Biochemist: The target is an ApeI dehydratase-like domain-containing protein from Morganellaceae.

Target sequence: MLPVEKTHSLTGPDALSVTLTIPPSLSWFEGHFDSQPVLPGVAQIEWAIYYAARYLNVNTAFSSLEQVKFLSPILPQDEVTLRLTWDAQLHKLQFRYHAFPSADAEPVLMSSGKIRLCP

Starting minibinder: SNEYEVNFTFSPKMREVMKELPPEIIRQLLEVILEGKRYPEEAFKFLEKLSKNLPEDFAKEFREGLKEMIAN

Predicted structure:
Amino acid sequence: MLPVEKTHSLTGPDALSVTLTIPPSLSWFEGHFDSQPVLPGVAQIEWAIYYAARYLNVNTAFSSLEQVKFLSPILPQDEVTLRLTWDAQLHKLQFRYHAFPSADAEPVLMSSGKIRLCP
Amino acid sequence: SNEYEVNFTFSPKMREVMKELPPEIIRQLLEVILEGKRYPEEAFKFLEKLSKNLPEDFAKEFREGLKEMIAN
Repeated sequence: MLPVEKTHSLTGPDALSVTLTIPPSLSWFEGHFDSQPVLPGVAQIEWAIYYAARYLNVNTAFSSLEQVKFLSPILPQDEVTLRLTWDAQLHKLQFRYHAFPSADAEPVLMSSGKIRLCP
Repeated sequence: SNEYEVNFTFSPKMREVMKELPPEIIRQLLEVILEGKRYPEEAFKFLEKLSKNLPEDFAKEFREGLKEMIAN
């Protein structure tokens, strides 16, 4: 199940920034977790692959996860910016999720990593 | 929250098998990988159940990769 896309921008020939809001109703939160709803890491990976296909025309032949880090939990109703950079020579999709605690605050890195997507 | 880093590579042989697997099974494999360092016992229990839907050689190789990932 996908988040709500607010806006996107192609920030380079192989680079994308997309701003997302995270509806509390997403089935991703069911049972994850009873004490506090938290966006699963798998949802973050699937969304990165989805937007790379949608806006960067990247194939989705998944091969590896490299240096994937979860620094802070993404919560329901968060607004996050997903930044994608595609390296066509190495077949690597770099992703970063940033949250914005307030309009004037510095963005906070929530997760990052590289996904190898081979033909 | 506690930070952790995930590194996991499917072999070329595994990737060929994955082309024939249902999308839900691929999601479950990723869930095991992404949760395995934090919850290793639960990840292996889930993998045991998932393996009934996987070719035997694939499941064996995946289990070995998961063990290596968790140990690092």

Structural biologist: All the structures and shifts in binding discussed here are computational predictions, not experimental observations.

Biochemist: The first design makes the binder changes R15V and E31H. What happens?

Structural biologist: Predicted binding is improved, and both enter the baseline. In the binder's first helix, Arg15 hydrogen-bonds to target Ser63 and rests against it; valine keeps only the packing. In the second helix, Glu31 lies against target Val42, which histidine just grazes. Removing a charge from beside that nonpolar side chain may help, but neither change can be credited alone.

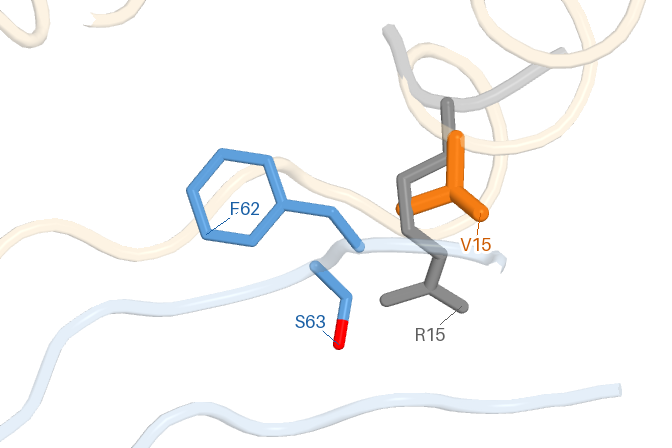
R15V beside target Phe62 and Ser63, with the old side chain gray, the new one orange and target residues blue. Throughout, dashed lines are the polar contacts of just the one model drawn; a bond that most other predictions lack is treated as absent in the text.

Biochemist: What about N7R with F8W, in the binder's strand?

Structural biologist: Predicted affinity decreases sharply, so the baseline stays. Binder Asn7 hydrogen-bonds to the backbone of target Gln67, whereas arginine only brushes that residue and Leu65. Tryptophan keeps position 8's backbone hydrogen bond to target Leu65. However, binder Val6 loses its backbone bond to target Gln67, while binder Tyr4 gains one to target Phe70. The larger side chains may disturb how the strands pair.

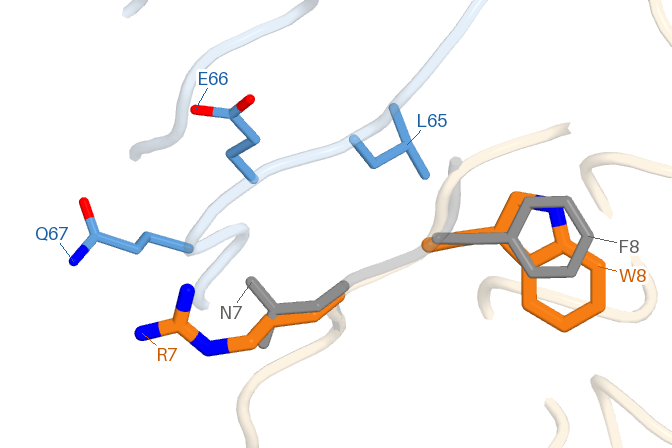
F8W and N7R with target Leu65, Glu66 and Gln67.

Biochemist: And F10I with K19W?

Structural biologist: That pair is expected to hurt badly and is dropped. Binder Phe10, in the loop after the strand, sits against target Phe62 and Ser63. Isoleucine retains the Phe62 contact and the backbone bond to Ser63, but loses the packing there. In the first helix, Trp19 leans on target Ala61, which lysine hardly reaches, and binder Leu30 picks up target Ile45. Those gains may not make up for losing the aromatic ring at position 10.

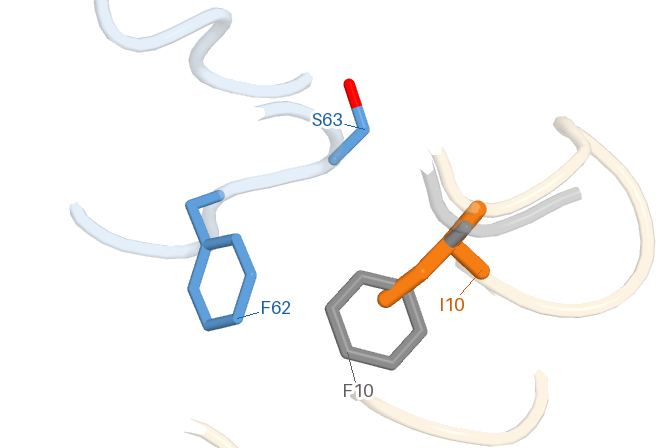
F10I with target Phe62 and Ser63.

Biochemist: How do E3K and R27L fare?

Structural biologist: Predicted binding is reduced, and neither is kept. Binder loop position 3 touches target Leu71 with either side chain. Arg27, in the binder's second helix, lies against target Trp28 and forms a salt bridge with target Glu46. Leucine still touches Glu46 but cannot pair with its charge, and it loses Trp28. That seems the likelier cost, despite new packing between binder Lys19 and target Ala61.

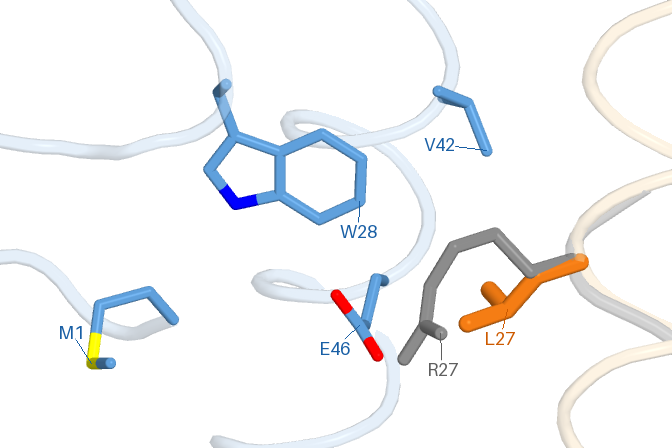
R27L with target Met1, Trp28, Val42 and Glu46.

Biochemist: What do L30F and L34P do in that same helix?

Structural biologist: They are predicted to be very harmful and are discarded. In the baseline, Leu30 contacts target Val42 and Phe62, while Leu34 nestles among target Gly41, Val42, Leu65 and Phe70. This design cannot be placed reliably on the target, so its contacts are unknown. Proline lacks the backbone hydrogen a helix needs, and phenylalanine might crowd the site.

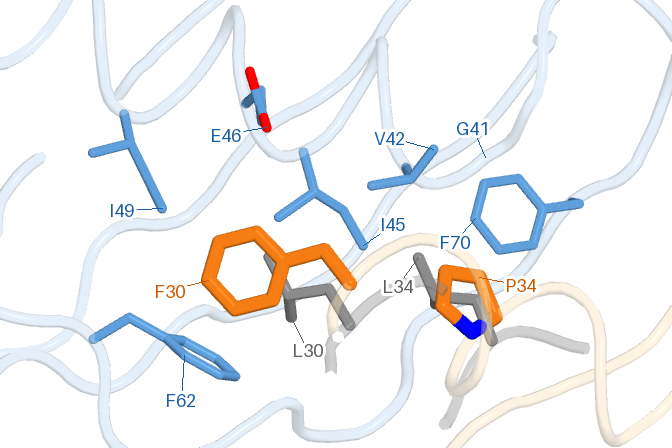
L34P and L30F with target Gly41, Val42, Ile45, Phe62 and Phe70 among the residues drawn.

Biochemist: What about I26F alone?

Structural biologist: Predicted affinity increases, and the change joins the baseline. Ile26, in the binder's second helix, has no consistent contact with the target, but phenylalanine reaches target Phe62. Binder Arg27 also gains packing against target Val42. The longer, aromatic side chain probably covers nonpolar surface that isoleucine cannot.

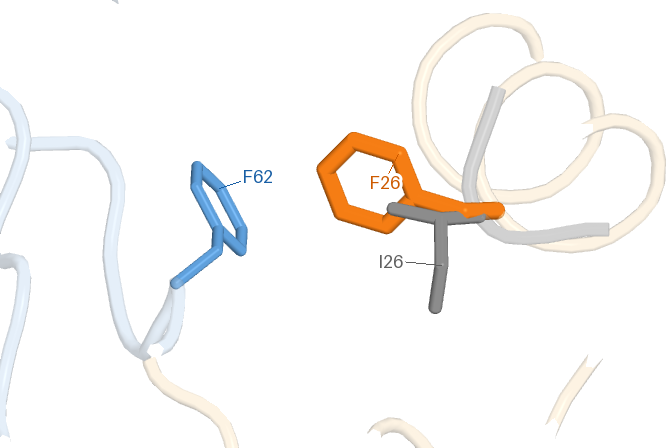
I26F with target Phe62.

Biochemist: How does F8L with I25L compare?

Structural biologist: Predicted binding is greatly reduced, so neither carries forward. Position 25, in the second helix, has no stable target contact either way. Binder Leu8 keeps the backbone bond to target Leu65, but the strand pairing alters: binder Val6 loses its bond to target Gln67, and binder Tyr4 bonds and packs with target Phe70. Binder Arg27 also loses target Val42. The resemblance to the design containing F8W points toward position 8.

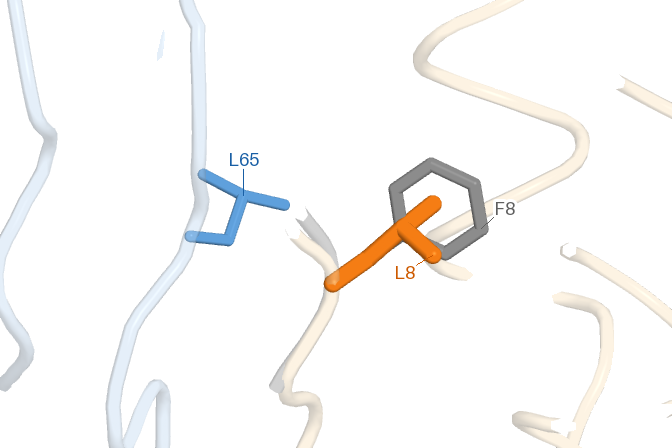
F8L with target Leu65.

Biochemist: And F8L with K67E?

Structural biologist: This too is expected to hurt greatly, and the baseline holds. Binder position 67, in the fourth helix, makes no lasting target contact as lysine or glutamate. Leu8 keeps its backbone bond, and the same gains and losses recur at binder Tyr4, Val6 and Arg27, making the shared F8L the main suspect.

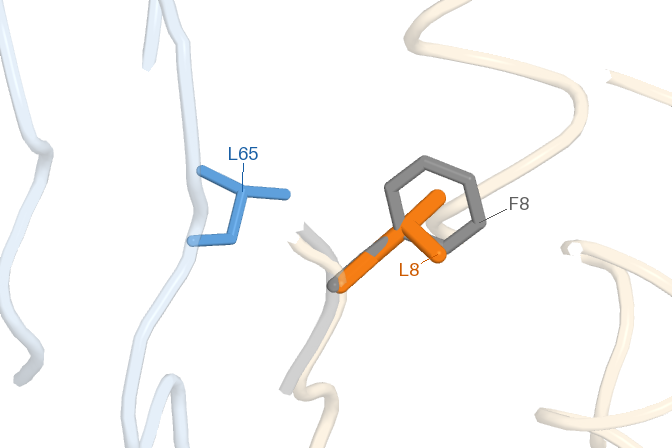
F8L beside target Leu65.

Biochemist: What comes of M18S with E48D?

Structural biologist: The pair is predicted to be helpful and becomes part of the baseline. Met18, in the binder's first helix, rests on target Phe62, which the small, polar serine only skims. Position 48, in the third helix, has no regular target partner before or after. Binder Leu34 gains target Ile45, while binder Arg27 loses target Val42. The helices may settle differently, but these contacts do not clearly explain the gain.

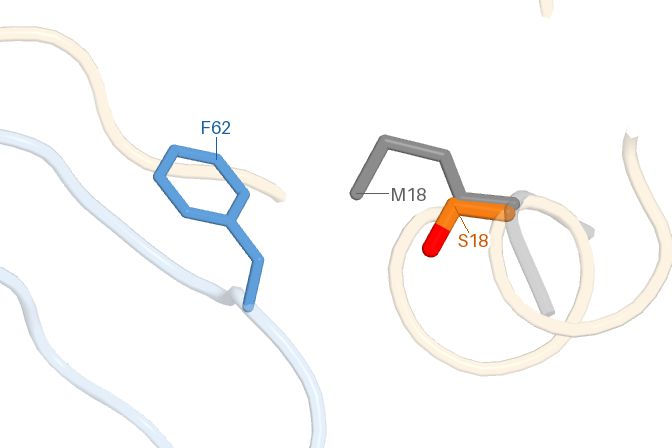
M18S with target Phe62.

Biochemist: What does N2Q do?

Structural biologist: Predicted binding is essentially unchanged, so Asn2 stays. This binder loop residue grazes target Lys69, and glutamine makes no persistent contact. Binder Glu5 gains a salt bridge to that lysine, with no evident benefit.

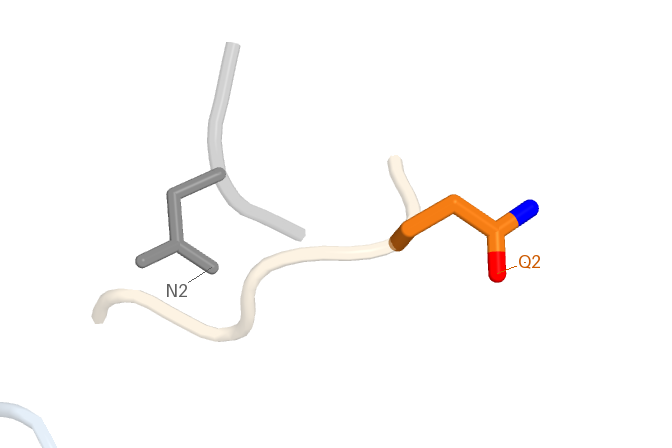
N2Q, with the old binder laid onto the new pose and no target residue close enough to draw.

Biochemist: How about F10I with L34I?

Structural biologist: Predicted affinity decreases steeply, and both are set aside. Binder Ile10 keeps its backbone bond and packing with target Ser63 but loses Phe62. Binder Ile34 keeps target Gly41, Val42, Ile45 and Phe70 but loses Leu65. Binder Val6 now touches target Leu65, and binder Ile33 target Phe62, apparently without compensating. Both designs containing F10I fare poorly, suggesting that a branched side chain cannot replace that ring.

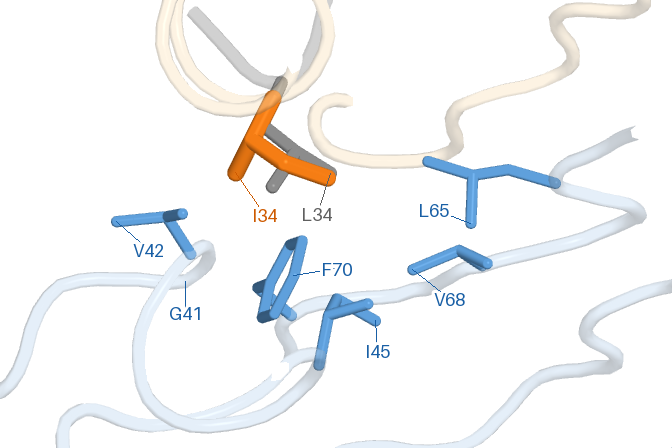
L34I with target Gly41, Val42, Ile45, Leu65, Val68 and Phe70.

Biochemist: What happens with F8R and T9I?

Structural biologist: They are predicted to be severely harmful and are not adopted. In the baseline strand, Phe8 bonds to the backbone of target Leu65, and Thr9 lies against target Ser64. No trustworthy bound arrangement emerges for this design. Putting a charge in place of an aromatic ring may unsettle the strand, though T9I could contribute.

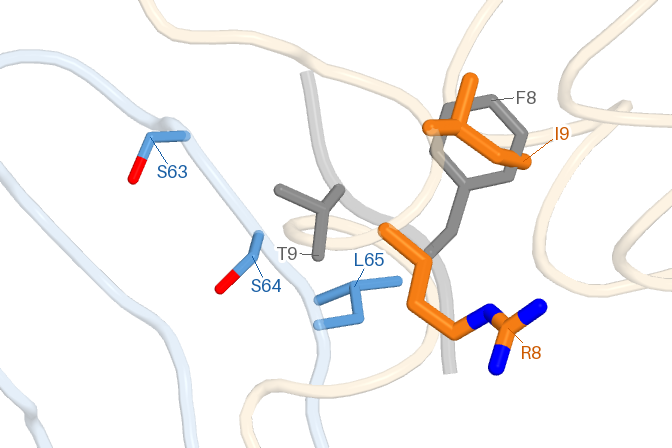
F8R and T9I, laid onto the earlier design's pose, with target Ser63, Ser64 and Leu65.

Biochemist: And E5D with K19T?

Structural biologist: Predicted binding is reduced, leaving the baseline as it is. Binder Glu5, just before the strand, touches target Gln67 and Lys69. The shorter aspartate forms a salt bridge with Lys69 but gives up Gln67. Binder Lys19 rests on target Ala61 in this baseline, and threonine scarcely reaches it. Either loss of reach could matter.

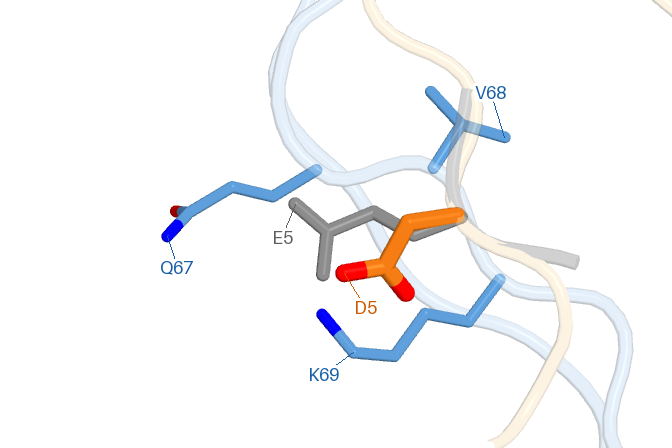
E5D with target Gln67, Val68 and Lys69.

Biochemist: What if E5D comes with L34I?

Structural biologist: That combination is predicted to be harmless, though with no real gain it is not kept. Binder Asp5 again trades target Gln67 for the salt bridge. Binder Ile34 holds target Gly41, Val42 and Phe70 while losing Ile45 and Leu65. Since these changes are tolerated together, K19T and F10I look more responsible for the respective earlier declines, although neither is tested alone.

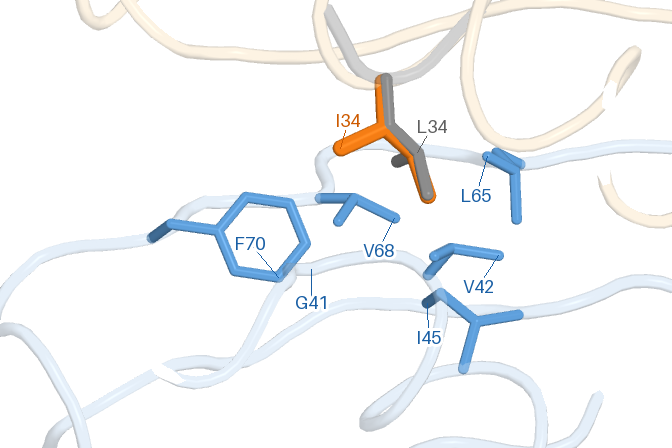
L34I amid target Gly41, Val42, Ile45, Leu65, Val68 and Phe70.

Biochemist: How does L30M fare?

Structural biologist: Predicted affinity stays about level, and the baseline keeps leucine. Methionine preserves the contacts with target Val42 and Phe62 and extends to Leu65. A flexible nonpolar side chain seems to fit, but its extra reach brings no clear advantage.

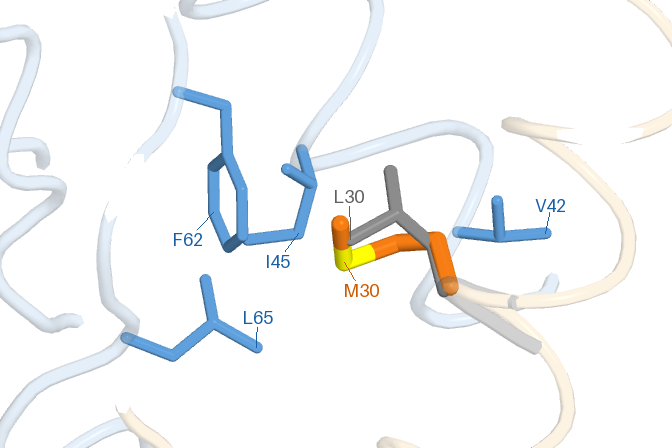
L30M with target Val42, Ile45, Phe62 and Leu65.

Biochemist: And F8L by itself?

Structural biologist: It is expected to hurt, so Phe8 stays. The backbone bond to target Leu65 survives, and the contacts do not explain the loss. The ring may support the binder's own fold, which would fit the poor showing of the tryptophan and arginine designs too. The decline is smaller than with I25L or K67E alongside, so those changes may have added to it.

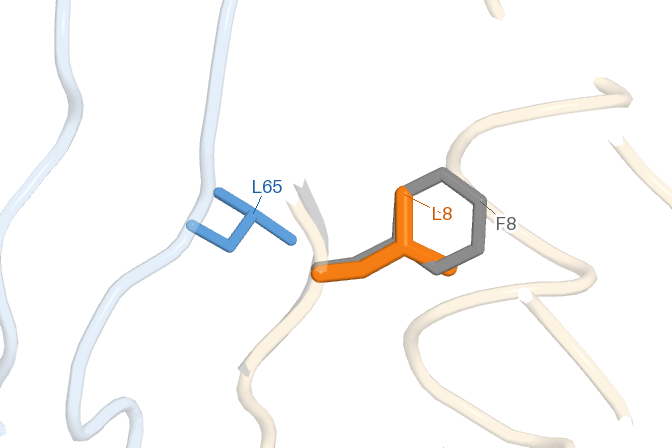
F8L next to target Leu65.

Biochemist: Which design is best overall?

Structural biologist: The one carrying R15V, M18S, I26F, E31H and E48D. Its predicted binding is greatly improved over the start, and its interface is modelled with confidence.

Final sequence: SNEYEVNFTFSPKMVEVSKELPPEIFRQLLHVILEGKRYPEEAFKFLDKLSKNLPEDFAKEFREGLKEMIAN

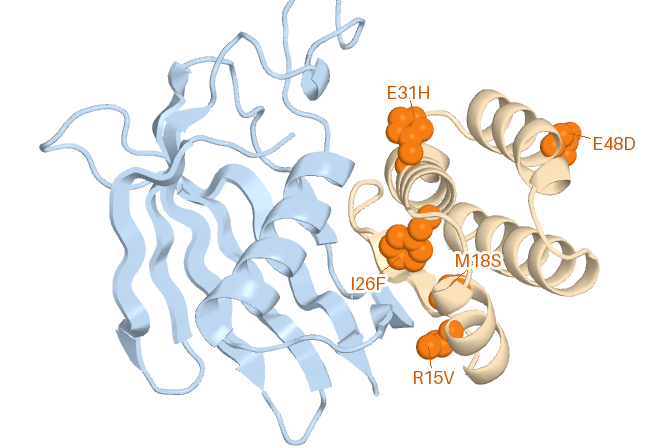
The final complex, with the target pale blue, the binder pale orange and side chains that differ from the start as orange spheres.

Biochemist: So what does this target want from a binder?

Structural biologist: The predictions favor strand pairing beside a nonpolar helix face. Binder Val6, Phe8 and Phe10 make backbone hydrogen bonds along the target strand, at Gln67 and Val68, Leu65, and Ser63 respectively, and binder Asn7 bonds to the backbone of target Gln67. Phenylalanine is preferred at position 8 and probably at 10.

On the second helix, the predictions favor an aromatic residue at 26 for target Phe62, and arginine at 27 for target Trp28 and Glu46. Leucines at 30 and 34 cover the patch around target Val42, with methionine tolerated at 30 and apparently isoleucine at 34. Binder Lys19 seems worth keeping against target Ala61. Val15 with His31, and Ser18 with Asp48, are supported only as pairs in the binder.

The predictions argue against replacing Phe8 and, less directly, against losing the ring at 10, removing the charge at 27 or putting proline in the contact helix. An added contact or salt bridge does not by itself mean better predicted binding.